Substitutions in an Antibody Fv Against Immunity Protein 22

Our target was Immunity protein 22 from Pseudomonadota, and the chain we worked with, possibly one domain of it, reads: MNKIDYSDDDDFYDQGFEHKGFVSIWIGLSNDKTDMDIDVLQNLCGVGYYELNNQEINHLDFGLVPIDFLIKDLSYSDTFVDHFMHYSRLKGIDHGRWIIAQYDFKYDPLKIKRPIQNDPIFIGYFHYLTME

The binder was an antibody Fv, numbered sequentially along each chain, and it started as: VH: QVQLQQSGAELARPGASVKLSCKATGYTYTNQLSQWVKQRPGQGMEWIGAILLNSRVKRYTQKFKGKATLTADKSSSTAFMQLRSLASEDSAVYYCARNLKHKGKIEEEYWGQGTTLTVSS VL: QAVVTQESALTTSPGETVTLTCRSSTGAVTDDHDVNWVQEKPDHLFTGLIGGTSNRYPGVPARFSGSLIGDKAALTITGAQTEDEAIYFCALTHYSVSVFGGGTKLTVL

Predicted starting complex, target first:
């Protein structure tokens, strides 16, 4: 898996994904994506700039687990879990090995100009609330 | 209670490398971001970089690319910073800060006690 | 790289409201920035006060508040206390890289 420095691309800061109040979520299915020397959003999902402090990643000690185990400890998850579970089931995803959430971010794969890998799977973006 | 414990003072020769550590105790879950900061006497603070402990994704200030290397061990909640090619200007106190995110919206920030590095000719 | 500028020193009295500011050399501080405030007390005791421009960390007294005022970031201490005598740093984060200001020495007489 190659590390790619995207910072020189013309659209690195101008993809239009920063959006307060939304969280974008991906579910990972494969163990080989737990190599922590890659930037998953930039290398696998075609994302340019994102705020590092707005990213949360959970993975449990191994095996596929129900996705509710992956989401439960994410910030504000009680405010979006029902929508997330609904969209994940529509995509046929009910188990995963890891989860990435990017807060204040509204990912749109149709705007990506680089290859998007099949794993992790983008589930959707969801409105979240800071008052639980 | 959360505590950040940084490694002890270091004395190094020019050209050497040193690896500093920063361990958090008291919390072991949610995502953790570790930040590293340099403070020289009579000078302000310089942000070096940050690492997410769970993914080990890193960011650096341009000045410190090639000088600093951030790593982490999630299972021990420990972040590391290696400084290479040491010179007298690398003599400073180095702080780690840890940002902890907890389910239910609470972000907390803790600072370590600092590690003094002295590079002597 | 941006230069972040703070007042070098301010003096206040117990019970007064004091505002510290944080300015960027590259232009106005806006909602696109993430502003953090950190307190340094003697013996290198650092305490995070504010993250995300206005979000007070748990345990930080309610008299501390963060905001944007005009083209600057601000830390306001409403009803300063003698224990608030310290050095206060702001850090501006833009594009995931932070730059610290030079710090403001606050004296409470």
């Amino acid at each position: 898996m190659n590390k790619i420095d995207y910072s020189d691309d013309d659209d690195f800061y101008d993809q239009g994904f920063e959006h307060k109040g939304f969280v974008s979520i991906w579910i990972g299915l494969s163990n080989d994506k737990t190599d922590m020397d890659i930037d998953v959003l930039q290398n696998l999902c075609g994302v340019g700039y994102y705020e590092l402090n707005n990213q949360e990643i959970n993975h449990l000690d191994f095996g596929l687990v129900p996705i509710d185990f992956l989401i439960k400890d994410l910030s504000y998850s009680d405010t979006f879990v029902d929508h997330f579970m609904h969209y994940s089931r529509l995509k046929g995803i009910d188990h995963g090995r890891w989860i990435i959430a990017q807060y204040d971010f509204k990912y749109d794969p149709l705007k990506i100009k680089r290859p998007i890998q099949n794993d992790p799977i983008f589930i959707g973006y969801f409105h979240y609330l800071t008052m639980e | 209670q959360v505590q950040l414990q940084q490694s002890g003072a270091e004395l190094a020769r020019p050209g050497a490398s040193v690896k500093l550590s920063c361990k958090a105790t008291g919390y072991t879950y949610t995502n953790q971001l570790s930040q590293w900061v340099k403070q020289r006497p009579g000078q302000g603070m310089e942000w070096i970089g940050a690492i997410l402990l769970n993914s080990r994704v890193k960011r650096y200030t341009q000045k410190f690319k090639g000088k600093a290397t951030l790593t982490a061990d999630k299972s021990s909640s420990t972040a590391f910073m290696q400084l290479r090619s040491l010179a007298s200007e690398d003599s400073a106190v180095y702080y780690c800060a840890r940002n902890l995110k907890h389910k239910g919206k609470i972000e907390e920030e803790y600072w370590g006690q600092g590690t003094t590095l002295t590079v002597s000719s | 790289q941006a230069v972040v500028t703070q007042e070098s020193a301010l003096t206040t009295s117990p019970g007064e409201t004091v505002t510290l500011t944080c300015r960027s050399s590259t232009g106005a501080v806006t909602d696109d920035h993430d502003v953090n405030w950190v307190q340094e007390k003697p013996d290198h005791l650092f305490t995070g006060l504010i993250g995300g421009t206005s979000n007070r960390y748990p345990g930080v007294p309610a008299r501390f508040s963060g905001s944007l005022i005009g083209d600057k970031a601000a830390l306001t201490i409403t009803g300063a206390q003698t224990e608030d005598e310290a050095i206060y740093f702001c850090a501006l984060t833009h594009y995931s890289v932070s730059v610290f200001g030079g710090g403001t020495k606050l004296t409470v007489l």

The structures came from a prediction model, and every effect I report rests on that model's score for the interface, not on a laboratory measurement.

1. When you put heavy-chain Asn54→Ser into the binder, predicted affinity for the target rose, by a plain margin. Residue 54 sits in CDR-H2. In the parent sequence, the Asn54 side chain hydrogen-bonded to the backbone of target Ile57. Ser54 is shorter, and it made only loose contact with target Thr34 and Ile57. Its neighbor, heavy-chain Ser55, also stopped packing against Ile57. So the visible contacts got thinner while the prediction improved, and they do not explain the gain. Ser54 was carried forward into the parent sequence.

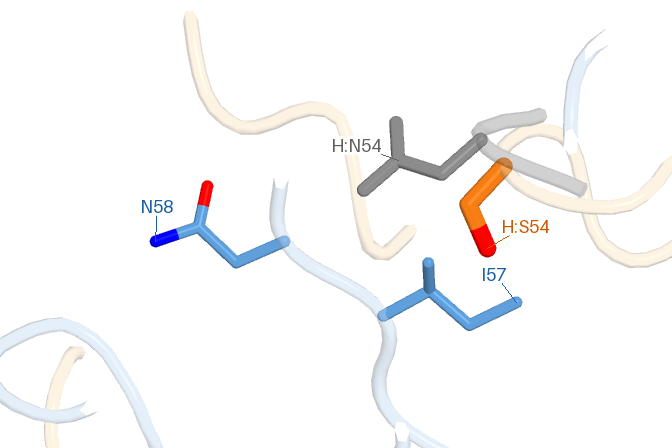
Heavy-chain Asn54→Ser in close-up, with the old side chain in gray, the new one in orange, and target residues Ile57 and Asn58 in blue. In every panel, a dashed line is a polar contact in that particular model; a bond that most other predictions lack is treated as absent in the text.

2. It was the light-chain Tyr95→Leu variant whose binding we assessed next, and that binding was predicted to be weaker than the parent sequence's. Residue 95 is in CDR-L3. Tyr95 had packed against two target aromatics, Tyr13 and Tyr49. Leu95 kept Tyr49 but lost Tyr13, and over in CDR-H3, heavy-chain Lys101 no longer packed on target Asn53. My inference is that the smaller, non-aromatic side chain covered less of the tyrosine pair here. Tyr95 stayed.

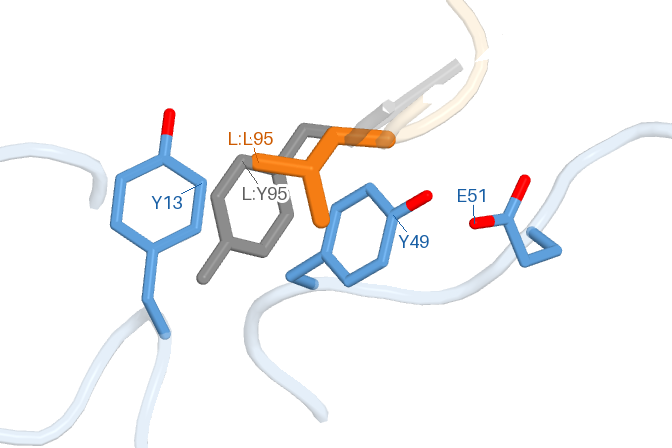
Light-chain Tyr95→Leu, drawn with target residues Tyr13, Tyr49 and Glu51.

3. Next came a binder carrying heavy-chain Asn31→Lys/Ser54→Gly/Arg59→Trp together with light-chain Asp31→Tyr, which the model expected to underperform the parent sequence by a wide margin. In the parent sequence, heavy-chain Asn31, in CDR-H1, packed on target Glu56 and hydrogen-bonded through its side chain to the backbone of Ile57. Arg59, in CDR-H2, lay loosely against target Asp39, Gln42, Tyr50 and Leu52. Ser54 touched Thr34 and Ile57 lightly, and light-chain Asp31, in CDR-L1, was near target Lys20. For the variant, the model could not place the binder reliably, so there are no new contacts worth describing. Losing the positive charge of Arg59 near Asp39 may have hurt, but with four substitutions at once we can't assign the blame. None was kept.

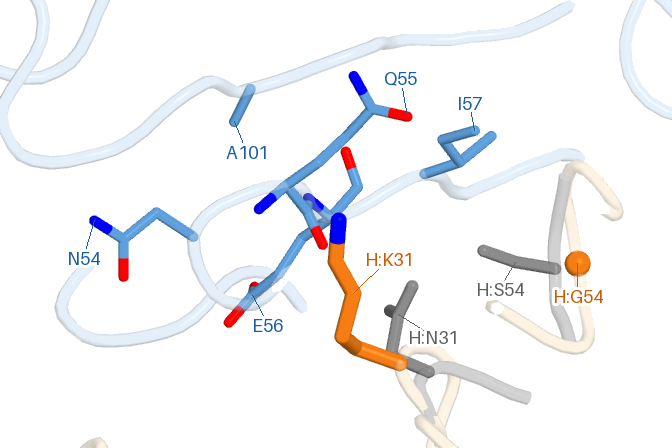
Heavy-chain Asn31→Lys and Ser54→Gly, with the variant laid onto the earlier design's pose and target residues Asn54, Gln55, Glu56, Ile57 and Ala101 shown.

4. Then we evaluated heavy-chain Lys101→Tyr, alone. This binder was predicted to bind far more weakly than the parent sequence. Lys101 belongs to CDR-H3, where its side chain hydrogen-bonded to the backbone of target Asn53 and packed on that same residue. With Tyr101, the model again gave no trustworthy placement. This time there was only one substitution, so the predicted loss belongs to it. A likely reason is that a bulky aromatic ring could not stand in for a slender, positively charged chain. Lys101 remained in the parent sequence.

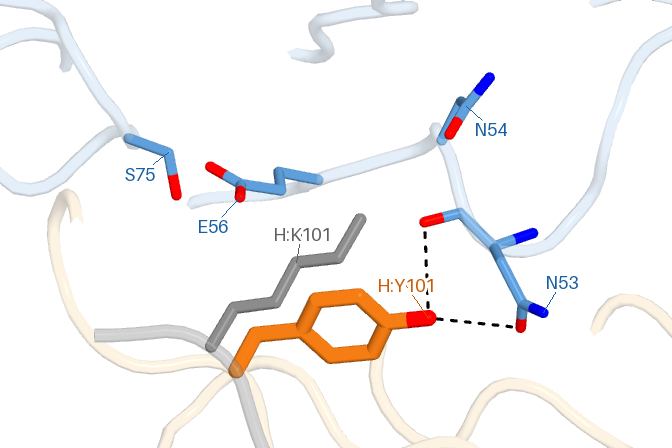
Heavy-chain Lys101→Tyr beside target residues Asn53, Asn54, Glu56 and Ser75.

5. When you put heavy-chain Gly104→Leu into the binder, predicted affinity for the target rose plainly. Gly104, also in CDR-H3, has no side chain to offer, and it had only brushed target Ser75 and Tyr76. Leu104 packed on Ser75, Tyr76, Tyr103 and Tyr128. Elsewhere, Ser55 gained a hydrogen bond to target Gln55 and packed on Ile57, and the backbone of Lys103 now hydrogen-bonded to Tyr76. There were losses too: Asn31 left Glu56, heavy-chain Leu33 left Asn53, and Lys103 left Asp73. The simplest inference is that a greasy side chain suited this patch of tyrosines. Leu104 was carried forward.

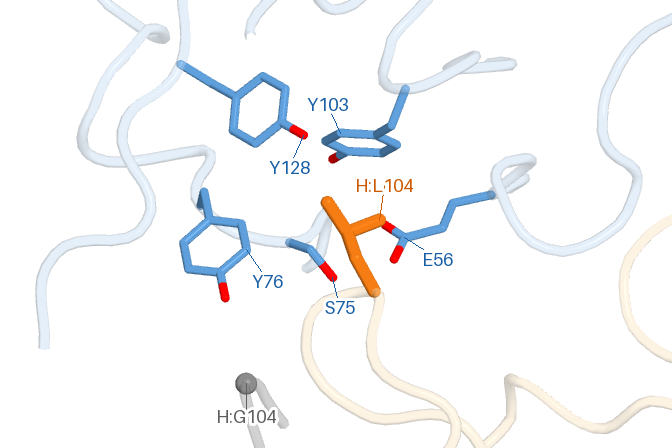
Heavy-chain Gly104→Leu, with the old binder laid onto the new pose and target residues Glu56, Ser75, Tyr76, Tyr103 and Tyr128 shown.

6. It was the heavy-chain Val57→Ala variant that we looked at next, and its binding to the target was predicted to be far stronger than the parent sequence's. Val57, in CDR-H2, had packed on target Asp39 and Leu52. Ala57 made only light contact with Asp39, Tyr50, Leu52 and Gln55. But look two residues along: Arg59 gained a side-chain hydrogen bond to the backbone of Tyr50, and it now packed on Tyr50 and Leu52. I'd infer that a smaller side chain at 57 let the surrounding residues settle better against the target. Ala57 joined the parent sequence.

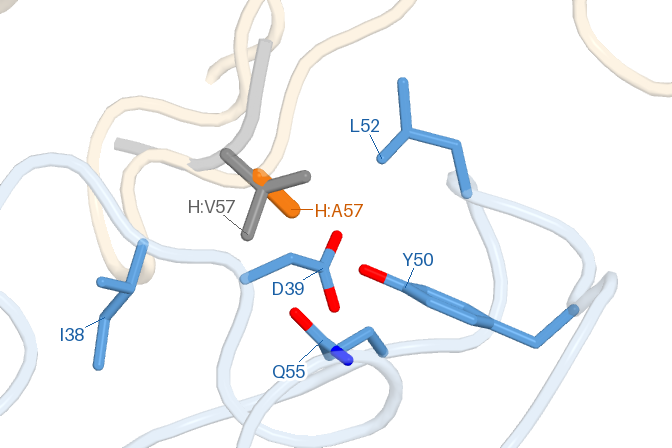
Heavy-chain Val57→Ala, with target residues Ile38, Asp39, Tyr50, Leu52 and Gln55.

7. The next binder carried heavy-chain Arg56→Gln, and in the prediction it matched the parent sequence. Arg56, again in CDR-H2, had made a salt bridge with target Asp35 and a side-chain hydrogen bond to the backbone of Thr34. Gln56 has no charge. It gave up both and packed on Met36 instead. That looks like a real loss on paper, yet the prediction hardly moved, which suggests that the salt bridge was adding little overall. With no gain to keep, Arg56 stayed.

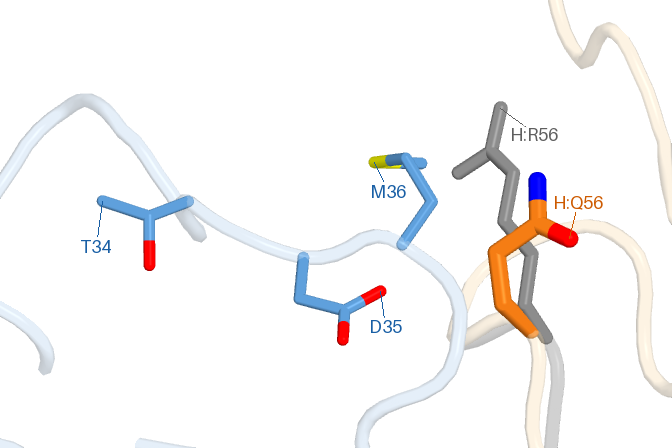
Heavy-chain Arg56→Gln, shown with target residues Thr34, Asp35 and Met36.

8. We then evaluated heavy-chain Leu52→Thr/Arg59→Gln with light-chain Tyr95→Met/Ser96→Arg. This binder was predicted to bind far more weakly than the parent sequence. Leu52, in CDR-H2, had packed on target Leu52 and Gln55; Thr52 held on to Leu52 only. Arg59 had a salt bridge with Asp39, a hydrogen bond to the backbone of Tyr50, and packing on Tyr50 and Leu52, while Gln59 merely grazed Leu52. On the light chain, Met95 still packed on Tyr13 and Tyr49. Ser96 had hydrogen-bonded to Tyr49, Glu51 and the backbone of Leu52, whereas Arg96 packed on Tyr49, Tyr50, Glu51 and Leu52. The uncharged Gln59 could not keep the salt bridge, a plausible part of the loss, but the four were never separated. All were dropped.

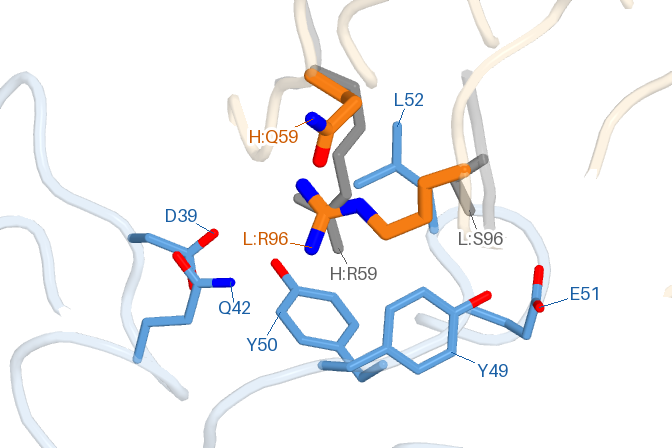
Light-chain Ser96→Arg and heavy-chain Arg59→Gln, with target residues Asp39, Gln42, Tyr49, Tyr50, Glu51 and Leu52.

9. When you put heavy-chain Arg56→Gly/His102→Gln and light-chain Thr30→Gly/Asp32→Glu into the binder, predicted affinity for the target held about level. Only position 56 had been touching the target. Gly56 lost the salt bridge with Asp35 and the hydrogen bond to the Thr34 backbone, leaving a faint contact with Met36. His102, in CDR-H3, and light-chain Thr30 and Asp32, in CDR-L1, had no steady target contact before or after. The level result fits the idea that these positions mattered little, though small effects could have cancelled. The parent sequence was unchanged.

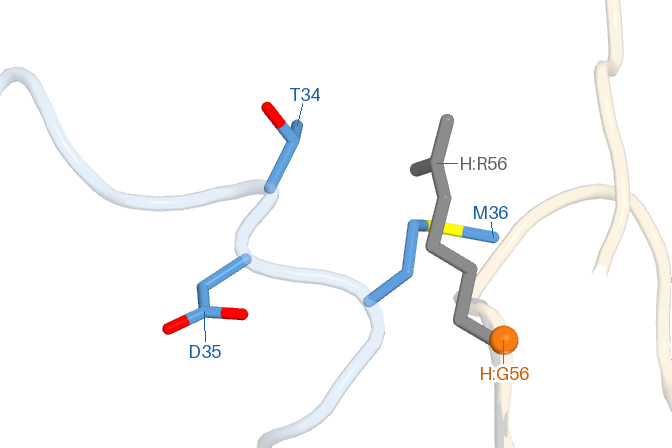
Heavy-chain Arg56→Gly, with target residues Thr34, Asp35 and Met36.

10. It was the heavy-chain Leu33→Ser/Arg56→Gly/His102→Phe variant, also carrying light-chain His33→Tyr, whose binding came next, and that binding was predicted to be plainly stronger than the parent sequence's. Leu33, in CDR-H1, had packed on target Leu52; Ser33 only skimmed Asn53. Gly56 again gave up the Arg56 contacts with Thr34 and Asp35. Phe102 and light-chain Tyr33, in CDR-L1, had no steady contact with the target, and neither did the residues they replaced. The one gain was Asn31 packing on Glu56 again. That is thin evidence for an improvement, and we can't say which substitution earned it. All four went forward together.

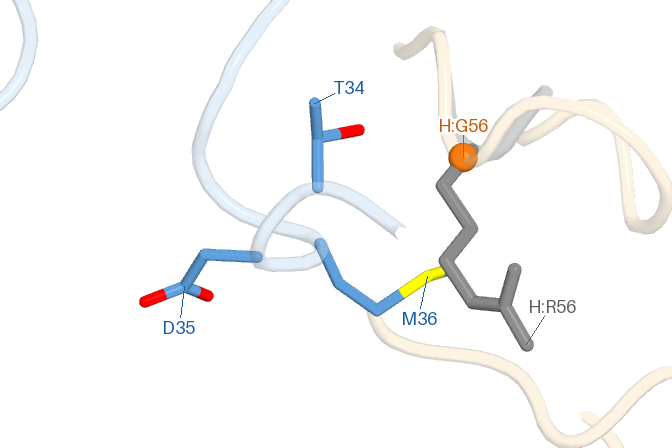
Heavy-chain Arg56→Gly in this four-substitution variant, with target residues Thr34, Asp35 and Met36.

11. The next binder carried heavy-chain Ala57→Val, which puts the original residue back, and it was predicted to underperform the parent sequence by a wide margin. Val57 did regain its packing on Asp39 and Leu52, and Leu104 picked up Glu56. But Asn31 lost Glu56, heavy-chain Leu52 lost Gln55, and Ser55 lost its hydrogen bond to Gln55. Arg59 was not among the changed contacts, so its earlier gains cannot be the whole story at this position. What fits both results is that the bulkier valine disturbed its neighbors more than its own packing repaid. Ala57 stayed.

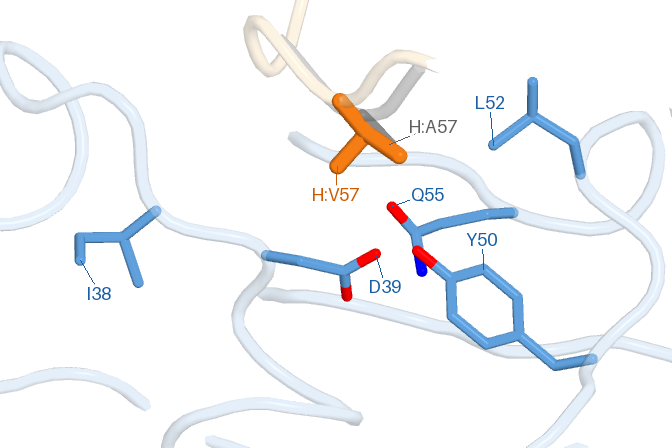
Heavy-chain Ala57→Val, drawn with target residues Ile38, Asp39, Tyr50, Leu52 and Gln55.

12. We evaluated heavy-chain Ile51→Leu/Ser54→Leu/Lys58→His with light-chain Tyr95→Arg. This binder was predicted to bind about as strongly as the parent sequence, but in a shifted pose. In CDR-H2, Lys58 gave up its salt bridge with target Asp37. His58 packed on Lys3, Asp5 and Asp39, with hydrogen bonds to both aspartates and one from its backbone to Tyr50. Leu54 packed on Ile57, and Leu51 just reached Lys3. Arg95 kept Tyr13 and Tyr49 and added a salt bridge with Glu18. Against that, Arg59 lost Asp39 and its packing on Tyr50, and the Lys103 backbone lost Tyr76. Gains and losses seem to have balanced. Nothing was carried forward.

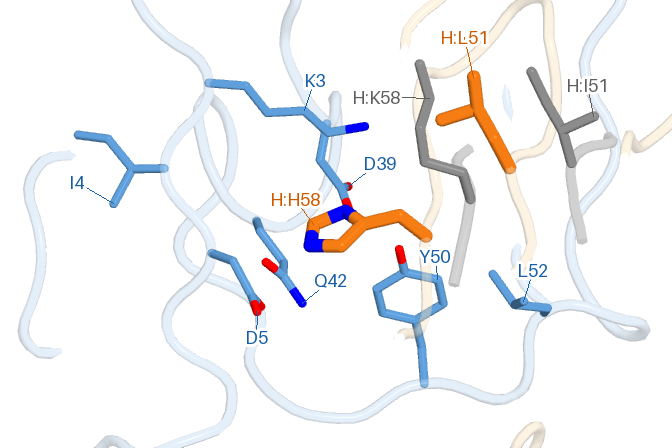
Heavy-chain Lys58→His and Ile51→Leu, with target residues Lys3, Ile4, Asp5, Asp39, Gln42, Tyr50 and Leu52.

13. When you put heavy-chain Asn31→Arg/Leu52→Ile/Arg59→Glu and light-chain Tyr95→Arg into the binder, predicted affinity for the target fell steeply. Arg31 actually looked busier than Asn31: it kept Glu56, added a salt bridge to it, and hydrogen-bonded to the backbone of Asp73. Ile52 held target Leu52 but lost Gln55. Arg95 still packed on Tyr13 and Tyr49. Glu59 lost the salt bridge with Asp39 and everything at Tyr50, keeping only a glancing touch on Leu52. A negative charge facing Asp39 is a likely contributor, though the substitutions were not tested apart. The parent sequence stood.

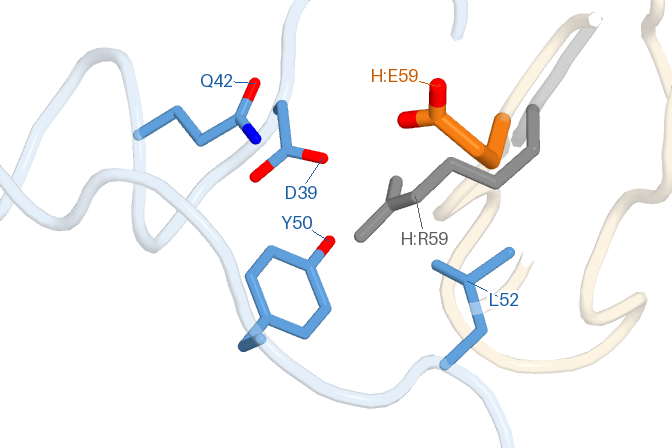
Heavy-chain Arg59→Glu, with target residues Asp39, Gln42, Tyr50 and Leu52.

14. It was the light-chain Tyr95→Leu variant again, now in the newer parent sequence, and its binding was predicted to be on par with that parent. This time Leu95 packed on both Tyr13 and Tyr49, just as Tyr95 did. In the earlier background it had lost Tyr13. So the inference is that covering both tyrosines mattered more than having an aromatic ring. Tyr95 was retained.

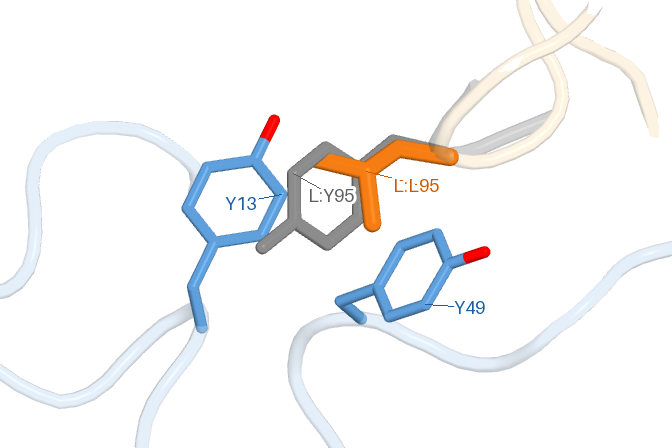
Light-chain Tyr95→Leu in the newer parent sequence, with target residues Tyr13 and Tyr49.

The best design overall was therefore the four-substitution variant from paragraph 10, predicted to bind far more strongly than the starting binder: VH: QVQLQQSGAELARPGASVKLSCKATGYTYTNQSSQWVKQRPGQGMEWIGAILLSSGAKRYTQKFKGKATLTADKSSSTAFMQLRSLASEDSAVYYCARNLKFKLKIEEEYWGQGTTLTVSS VL: QAVVTQESALTTSPGETVTLTCRSSTGAVTDDYDVNWVQEKPDHLFTGLIGGTSNRYPGVPARFSGSLIGDKAALTITGAQTEDEAIYFCALTHYSVSVFGGGTKLTVL

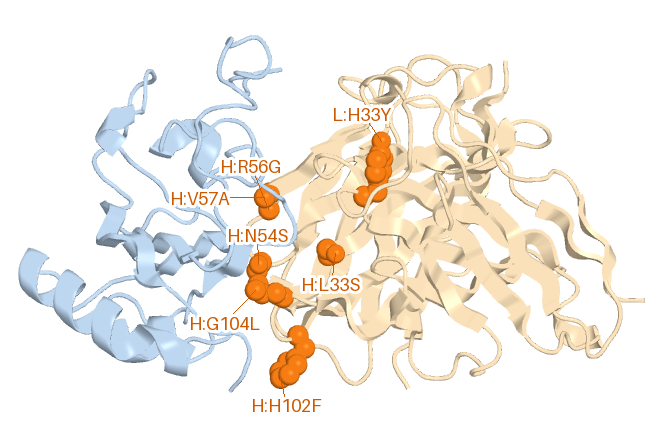
The whole final complex, with the target in pale blue, the binder in pale orange, and the side chains that differ from the start as orange spheres.

So what did this target want from a binder? The predictions favored a small residue at heavy-chain 57, where alanine beat valine in both directions, and a greasy one at 104, where leucine met Ser75 and three tyrosines. They favored lysine at 101, reaching the Asn53 backbone; tyrosine there was costly.

They also favored keeping arginine at 59, close to Asp39 and Tyr50. Tryptophan, glutamine and glutamate each appeared in a much weaker variant, though always in company. The same caution applies to heavy-chain Leu52, whose replacements by threonine and isoleucine both lost Gln55.

At light-chain 95, the side chain should cover Tyr13 and Tyr49. Tyrosine did so, and leucine did in the later background; arginine's record was mixed and never isolated. Light-chain Ser96 was well bonded, and its one replacement, by arginine, came in a failing group.

Heavy-chain 56 was forgiving: its salt bridge could go at no predicted cost. At 54, serine was favored over asparagine, for reasons the contacts don't show. Above all, the predictions advise against bulk at 57 and against a negative charge at 59, the second with the doubt that it was never tested alone.